Minibinder substitutions against bacterial phosphopantetheine adenylyltransferase

Target sequence: MVIAIYPGRFDPVTNGHLDITRRAAALFERLVVAVYDLPPQSCLFSTEERVSLFRQAVAEMPNVEVEAFQGLTVEFARLKGAQVLVRGIRAVTDFEAEFSMALMNKKMAPELESVFLMTSLEHLFVSGQRIREVASLGYDVSALVPPHVAEALRRKFGRP

Starting binder (91 residues): GSKVRVRAVPQKQLLQPPPKDPDMIQMLLPAPDGRDIVVRIKDPALAKRLLELFRRLAKDKSLSAQEIAERLAKAAEDEDDVEIIVADDDQ

A model of the two together, with the target as the first chain:
């Protein structure tokens, strides 16, 4: 049984994250979406909200579960018995840093395979930070996130 | 010719077995024809250049995954630490 971990902040989950999730769920027997448990002041949504929003988005994917974690990603992967760490390719400018981190993770946990998944060009991957920024300015993000996430963003920034 | 050769495999085998070299990372790239390309690579700078090339090639909807993979292989040239694998048609 191949278990993969897809770690991230997911503040909030986006259609790009879900494209990666769907691709990973099709490749591996079990996928754990691992949400960083971060201080409330550093995120728009609480850890519990971020887990809940992601769980709702993947409710129809039976081999996907969503869980918060603290500490090193490689330690969490060991705890879950995972063999694969999944990362999304978002922008070329961030890629070398992500690649270097993957190499460091491999030295810390040689049993873990790092796999980078690029979303299709039709699903331009936009960062959660960008989505939070444009939603805070009142722009409609319904093309970039699931409907329940768009509603959660409107609620956070004071309505309708 | 390029020392990097493109292999075609069923979709289920694209990421398996994992690379024997512990320093290799796998990238899965979705070609416009719906087939996936896997690049196995250990050099971050070359990986970035191949990703940039892929993005330019994938804008041309007339290119197949096989054709894109072959151009990536050519751009990787004599690198011993690159493997390029494409999903075959039987998915």
């Amino acid at each position: 049984m191949v278990i993969a971990i897809y770690p991230g902040r997911f503040d909030p989950v986006t259609n790009g994250h879900l494209d990666i999730t769907r691709r990973a769920a099709a490749l591996f027997e079990r996928l754990v979406v691992a949400v960083y448990d971060l201080p409330p002041q550093s995120c728009l949504f609480s850890t519990e909200e971020r887990v809940s929003l992601f769980r709702q988005a993947v409710a129809e994917m039976p081999n996907v579960e969503v869980e918060a974690f603290q500490g090193l990603t490689v330690e969490f992967a060991r705890l879950k018995g995972a063999q694969v760490l999944v990362r999304g390719i978002r922008a070329v400018t961030d890629f070398e840093a992500e690649f270097s981190m993957a190499l460091m993770n491999k030295k810390m946990a040689p049993e873990l395979e790092s796999v980078f998944l690029m979303t299709s060009l039709e699903h331009l991957f936009v960062s959660g930070q960008r989505i939070r920024e444009v939603a805070s300015l009142g722009y409609d993000v319904s093309a970039l996130v699931p409907p329940h996430v768009a509603e959660a963003l409107r609620r956070k920034f004071g309505r309708p | 010719g390029s020392k990097v050769r493109v292999r075609a495999v069923p979709q289920k085998q694209l990421l398996q077995p994992p690379p024997k070299d512990p320093d290799m990372i796998q990238m899965l790239l979705p070609a416009p024809d719906g087939r996936d390309i896997v690049v196995r690579i250990k050099d971050p700078a070359l990986a970035k250049r191949l990703l940039e090339l892929f993005r330019r090639l994938a804008k041309d909807k007339s290119l197949s995954a096989q054709e894109i993979a072959e151009r990536l292989a050519k751009a990787a040239e004599d690198e011993d630490d690159v493997e390029i694998i494409v999903a075959d048609d039987d998915q």

The site centred on a target strand, Ser114 to Met118, which paired with binder strand 2 through the backbones of Gln26 and Leu28. On one side, binder Ile25 and helix 1 covered a hydrophobic target surface including Val92, Phe95, Phe99 and Leu103. On the other, binder Leu15 reached from a loop to target Leu27, Phe28 and Val115. All structures and effects on binding were computed, not measured. The starting binder was the first running best.

1. L28M, P30K and F54Y were predicted to render the binder less potent than the running best. Met28 kept the strand pairing, and Tyr54 in helix 1 still touched target Met118. Pro30, in strand 2, had rested against target Arg23 and Met118, whereas Lys30 lost Met118 and brought a positive charge close to the arginine, a plausible source of the loss.

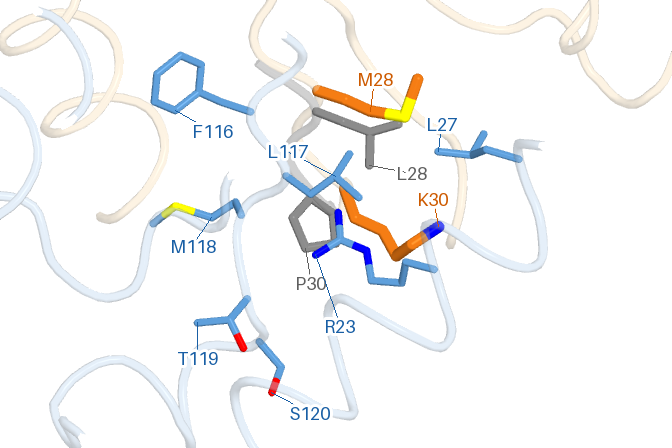
L28M and P30K near target Arg23, Leu27 and Met118, with old side chains gray, new ones orange and target residues blue. These views use one predicted model apiece and draw its polar contacts as dashes; some don't hold up in repeat predictions, and the text doesn't count them.

2. Predicted binding after L15F and M27T deteriorated. The loop phenylalanine kept target Phe28 and Val115, exchanging Leu27 for Val84 and Glu113. In strand 2, the shorter threonine retained target Phe116 but not Phe95. Binder Leu51 lost target Ile89, while Pro22 and Met24 gained backbone hydrogen bonds to target Lys106. These mixed changes did not single out a cause.

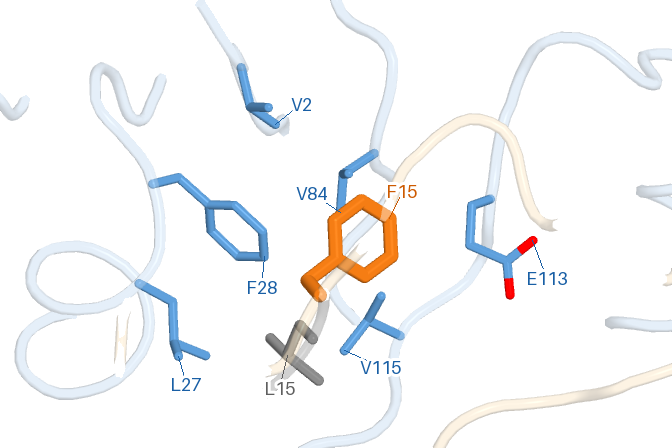
L15F beside target Leu27, Phe28, Val84 and Val115.

3. The L15V, K42H and P44E mutant probably bound far worse, according to the prediction. Val15 reached only Phe28 of the leucine's target partners, and loop residue 42 stayed marginal. Glu44, in helix 1, kept target Phe99 but approached the like charge of Glu96. Binder Ile25 and Ile41 also lost hydrophobic contacts. Reduced coverage and repulsion may have outweighed a new salt bridge from binder Lys48 to target Glu96.

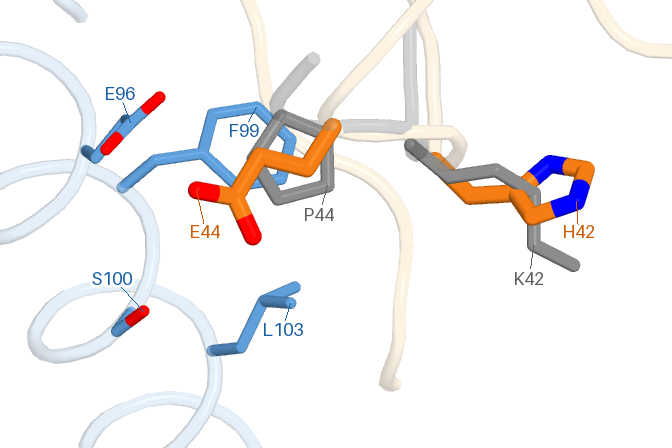
P44E and K42H near target Glu96, Phe99 and Leu103.

4. L29F, R55K and A58N were expected to leave the binder about as potent as the running best, and were not kept. Phe29 in strand 2 still touched target Met118. In helix 1, Lys55 preserved the arginine's contacts with target Val92 and Met118, and Asn58 lay against target Leu121, which alanine had only grazed. The largely conserved contacts were consistent with the result.

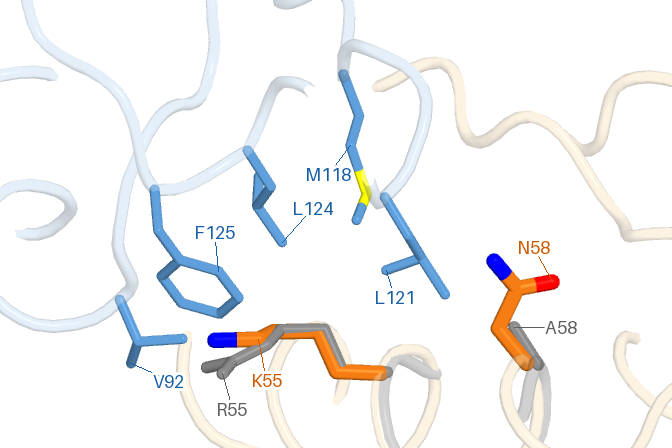
R55K and A58N near target Val92, Met118 and Leu121.

5. Computed binding after P22E, D43N and A58S deteriorated. Loop residues 22 and 43 remained at the fringes of target Lys106 and Phe99, respectively, and the new glutamate formed no salt bridge. Ser58 lost the alanine's faint contact with target Leu121. Such small differences did not explain the outcome.

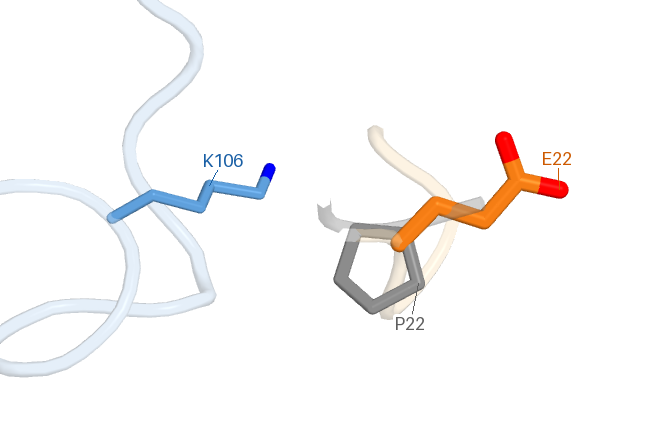
P22E beside target Lys106.

6. The D23Y, I25N and I41Y mutant was predicted to bind far worse. It could not be placed reliably on the target, so its contacts were unknown. Previously, loop residue Asp23 had skimmed target Leu103, Ile25 had covered target Phe99, Ala102, Leu103 and Phe116, and Ile41 in strand 3 had touched Phe99. A polar amide in that hydrophobic patch plausibly hurt, and the bulky tyrosines may have contributed.

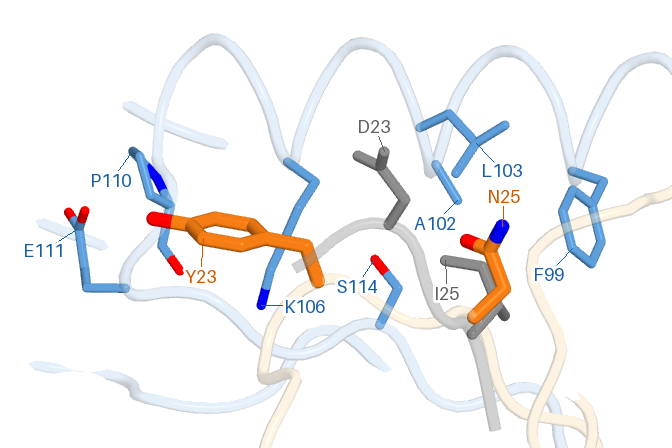
I25N and D23Y laid onto the earlier design's pose, near target Phe99, Ala102, Leu103 and Lys106.

7. L15P and P30M were predicted to make the binder less potent than the running best. Like valine before it, Pro15 kept target Phe28 but lost Leu27 and Val115, suggesting that short side chains could not span this patch. Met30 kept target Arg23, added Thr119 and traded packing against Met118 for a backbone hydrogen bond. Binder Leu51 also lost target Val92.

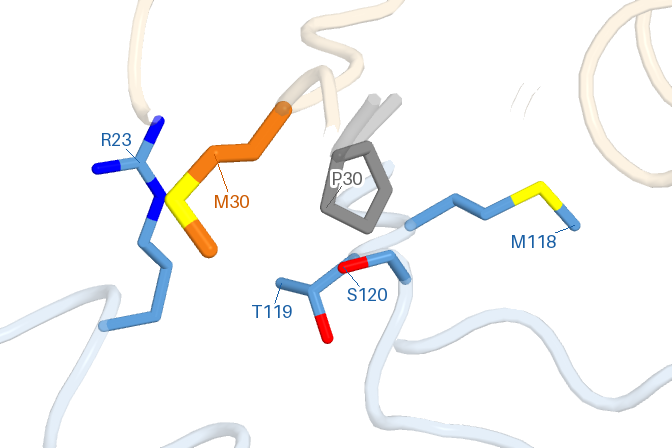
P30M near target Arg23, Met118 and Thr119.

8. Modelled binding after D23E and D43H remained comparable, and neither substitution was retained. The longer Glu23 formed a salt bridge with target Lys107, while His43 stayed as peripheral to target Phe99 as the aspartate had been. A loop salt bridge may have added little because water competes well for exposed charges.

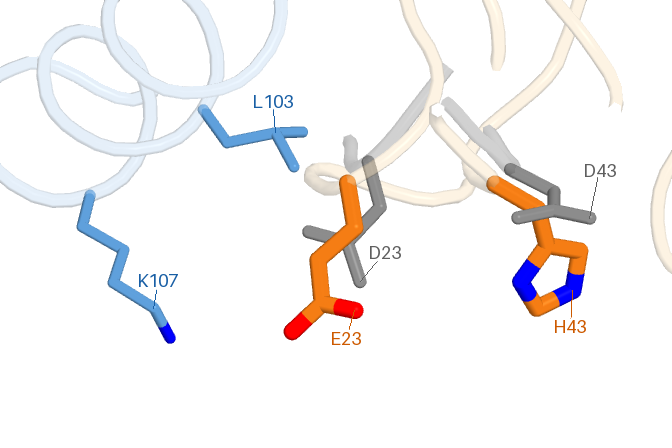
D23E and D43H with target Leu103 and Lys107.

9. The P30R and K42R mutant probably bound worse, judging by the prediction. Arg42, like the lysine, hardly engaged the target. Arg30 repeated the pattern of Lys30, losing target Met118 and placing a positive charge beside target Arg23. Since uncharged methionine had also appeared in a weaker mutant, losing the proline's fit may have mattered as well as repulsion.

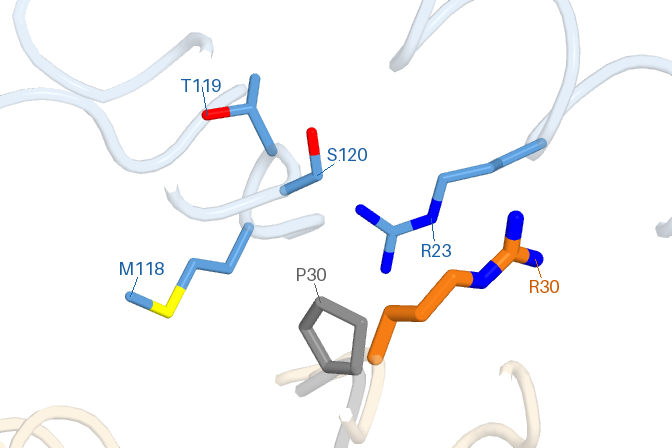
P30R near target Arg23 and Met118.

10. L15F and L28P were predicted to render the binder far less potent than the running best. No trustworthy bound arrangement emerged. Leu28 had touched target Leu27 and Leu117 and made backbone hydrogen bonds with target Phe116 and Met118. Proline lacks an amide hydrogen and fits strands poorly, so broken pairing was the likelier explanation, especially as Phe15 had allowed a defined complex in mutant 2.

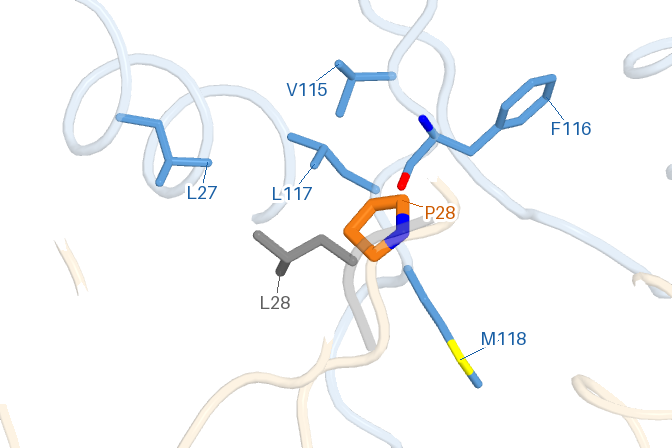
L28P laid onto the earlier design's pose, near target Leu27, Phe116, Leu117 and Met118.

11. Predicted binding after L15F, P19L and R55I improved, and this mutant became the running best. Phe15 held target Phe28 and Val115, though not Leu27. Where Pro19 had only brushed target Glu113, Leu19 packed against it and made a backbone hydrogen bond. Ile55 kept target Met118 and exchanged Val92 for Leu124, a suitable partner for an aliphatic side chain. Binder Asp21 and Met24 gained backbone hydrogen bonds to target Lys106, as did Ala45 to target Glu96. Better loop seating and helix packing could both have helped.

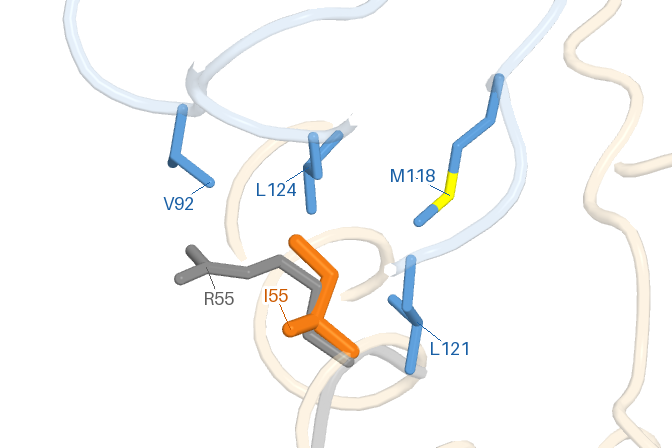
R55I among target Val92, Met118, Leu121 and Leu124.

12. The Q26I, E52Y and K59V mutant was expected to bind worse than the new running best. Ile26 preserved the pairing with target Phe116 and added contacts with Glu113 and Val115. In helix 1, Tyr52 still touched target Val92, and Val59 remained marginal to target Leu121. However, binder residues 19, 21 and 24 lost their backbone hydrogen bonds to the target, suggesting that the loop had been unseated.

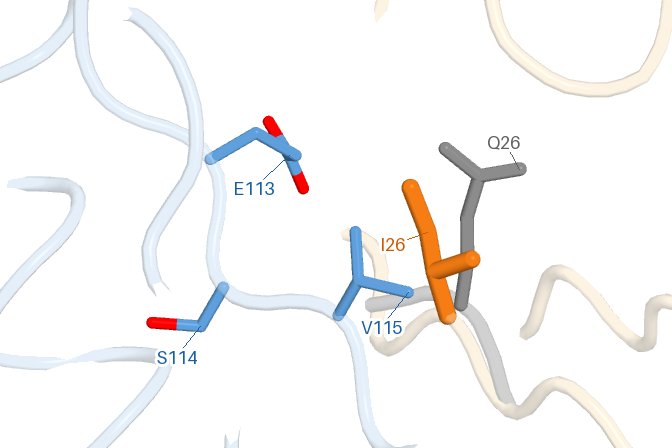
Q26I beside target Glu113, Ser114 and Val115.

13. F15Y, P30K and E52D were predicted to lower potency relative to the running best. Tyr15 kept the phenylalanine's contacts and added a hydrogen bond to target Glu113, but Lys30 again lost target Met118. The shorter Asp52 no longer reached target Val92, and binder Lys48 and Leu51 lost it too. That reduced packing may have outweighed the new bond.

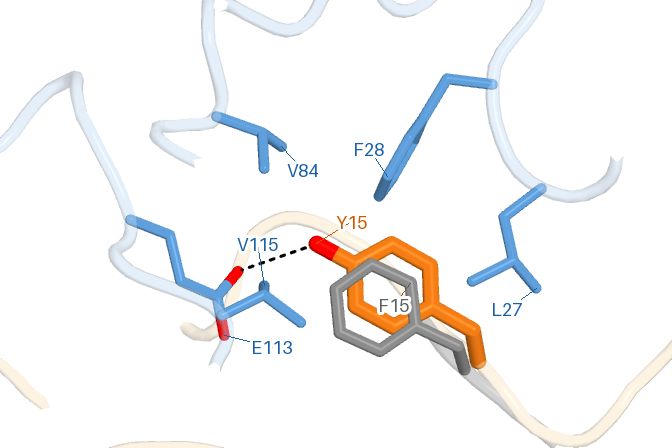
F15Y near target Phe28, Glu113 and Val115.

14. Computed binding after M27T and A45H improved, and both were carried into the running best. Thr27 again kept target Phe116 and gave up Phe95. His45, in helix 1, lost the alanine's backbone hydrogen bond to target Glu96, while binder Pro44 gained contact with target Ser100. The contacts did not readily explain the gain. Threonine's preference for strands might have helped, but mutant 2 suggested that any benefit depended on the accompanying residues.

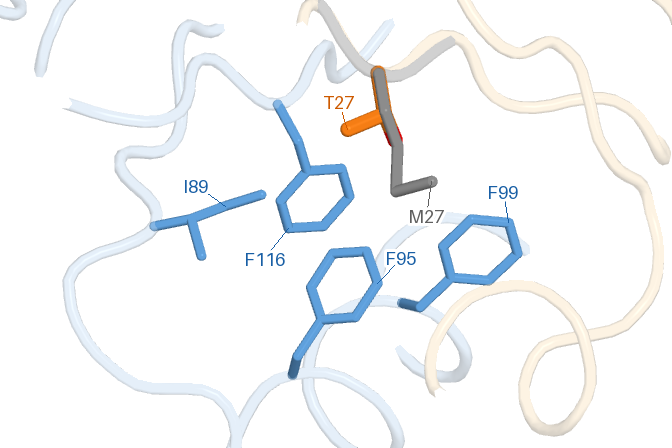
M27T near target Phe95, Phe99 and Phe116.

15. The L19I, L28V and F54L mutant probably bound far worse, going by the prediction. Ile19 and Leu54 retained their predecessors' contacts with target Glu113 and Met118, respectively. Val28 kept the strand pairing and target Leu117 but fell short of target Leu27. Binder Pro17, Pro44 and Ala58 lost target Val84, Ser100 and Leu121, respectively. Smaller side chains at 28 and 54 may have loosened the fit more widely.

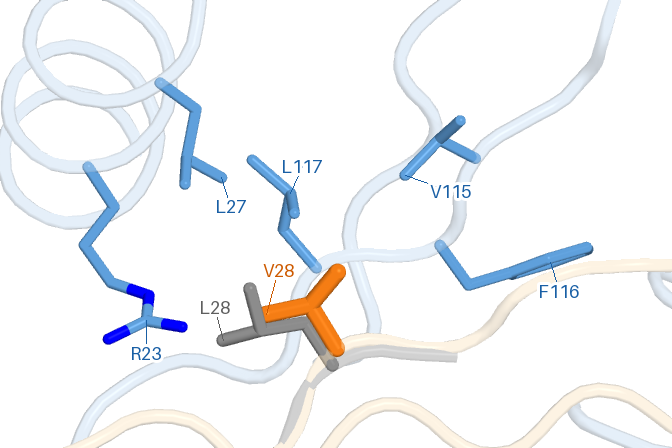
L28V near target Leu27, Phe116 and Leu117.

16. P44G and A47F were predicted to leave the binder less potent than the running best. Pro44 had lain against target Phe99, Ser100 and Leu103, whereas glycine made only glancing contacts. Phe47 kept target Phe95 but lost the alanine's contact with Phe99. Both helix 1 positions thus disengaged from Phe99, perhaps because glycine offered no side chain and the new ring was too bulky.

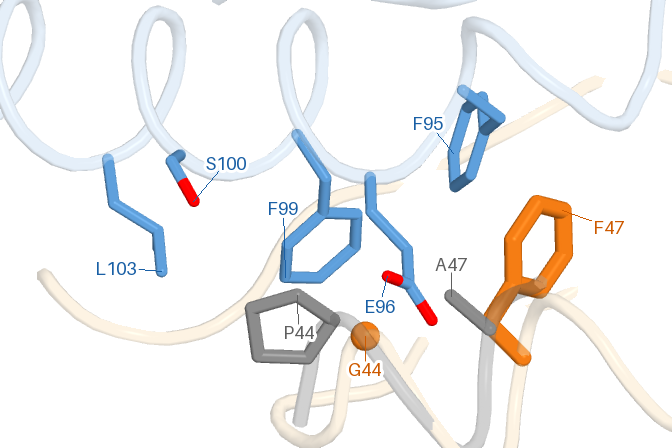
P44G and A47F near target Phe95, Phe99, Ser100 and Leu103.

17. Modelled binding after Q11H and M24L improved, making this mutant the running best. Loop residue Gln11 had made no stable contact, but His11 lay against target Leu27, and binder Gln16 gained target Val2. Leu24 kept the methionine's backbone hydrogen bond to target Lys106. The added packing may have outweighed the loss of binder Leu19's hydrogen bond to target Glu113 and of the contacts with target Val84 and Ser100.

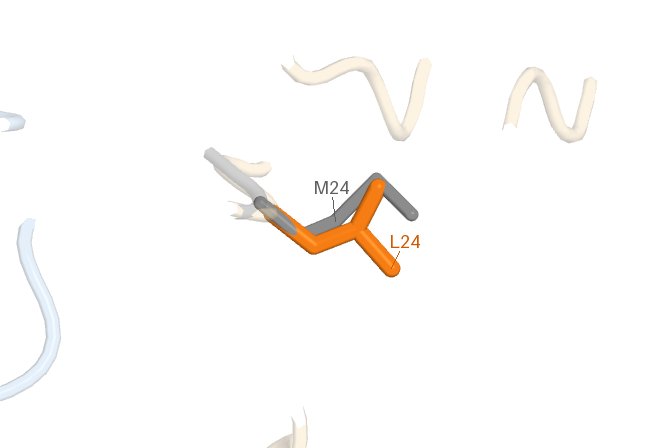
M24L, with no target residue close enough to be drawn.

18. The I25N, T27M and A76G mutant was predicted to bind worse. Asn25 hydrogen-bonded to the backbone of target Phe99 and still touched Phe99 and Leu103, but lost Ala102 and Phe116. Met27 regained target Phe95, and residue 76 in helix 2 stayed clear of the target. Elsewhere, binder Asp36 gained a salt bridge to target Arg23, while Gln26 lost its hydrogen bond to target Glu113. As in mutant 6, poorer hydrophobic coverage at position 25 was a plausible cause.

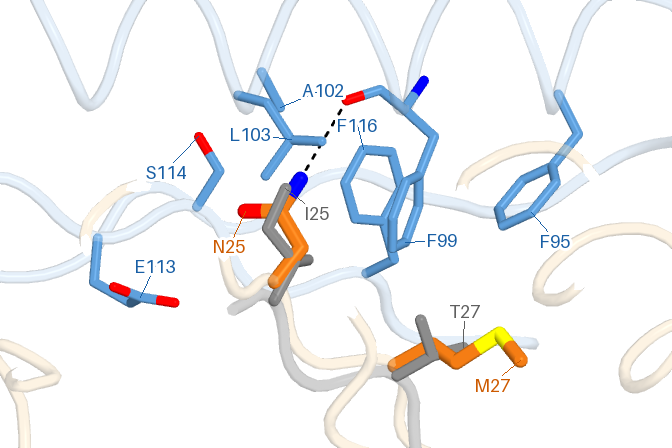
I25N and T27M near target Phe95, Phe99, Ala102, Leu103 and Phe116.

Mutant 17 was the overall best, with a confidently modelled interface and far better predicted binding than the start. It carried Q11H, L15F, P19L, M24L, M27T, A45H and R55I. No substitution had been tried alone, so individual contributions remained inferences.

Final binder: GSKVRVRAVPHKQLFQPPLKDPDLIQTLLPAPDGRDIVVRIKDPHLAKRLLELFIRLAKDKSLSAQEIAERLAKAAEDEDDVEIIVADDDQ

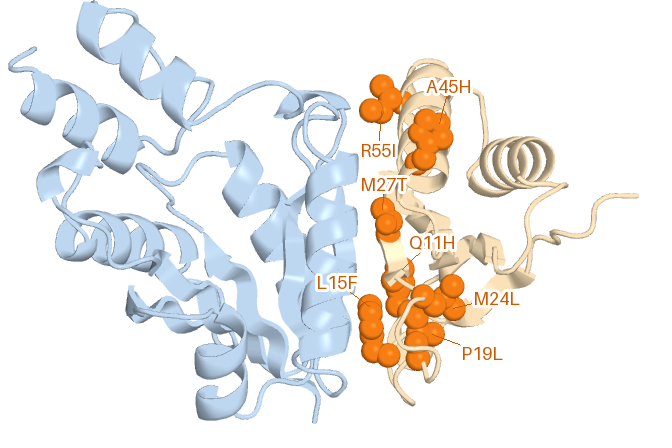
The final complex, with the target pale blue, the binder pale orange and side chains that differ from the start as orange spheres.

Overall, the predictions favored an intact binder strand paired with target Phe116 and Met118, flanked by hydrophobic packing. The strand did best with isoleucine at 25 for the patch around target Phe99, glutamine at 26 near Glu113, leucine at 28 to reach Leu27 and Leu117, and proline at 30 against Arg23 and Met118. In helix 1, compact Pro44 and Ala47 suited target Phe99, Leu51 and Glu52 covered target Val92, and hydrophobic Phe54 and Ile55 met target Met118. The favored loop offered large side chains at 11, 15 and 19 to target Leu27, Phe28, Val115 and Glu113, and backbone hydrogen bonds to target Lys106.

The predictions disfavored mutants with proline or valine at binder position 28, short side chains at 15, asparagine at 25, or any tested replacement of Pro30 or Pro44, including like charges near target Arg23 or Glu96. Added hydrogen bonds and salt bridges often failed to compensate when hydrophobic packing was lost.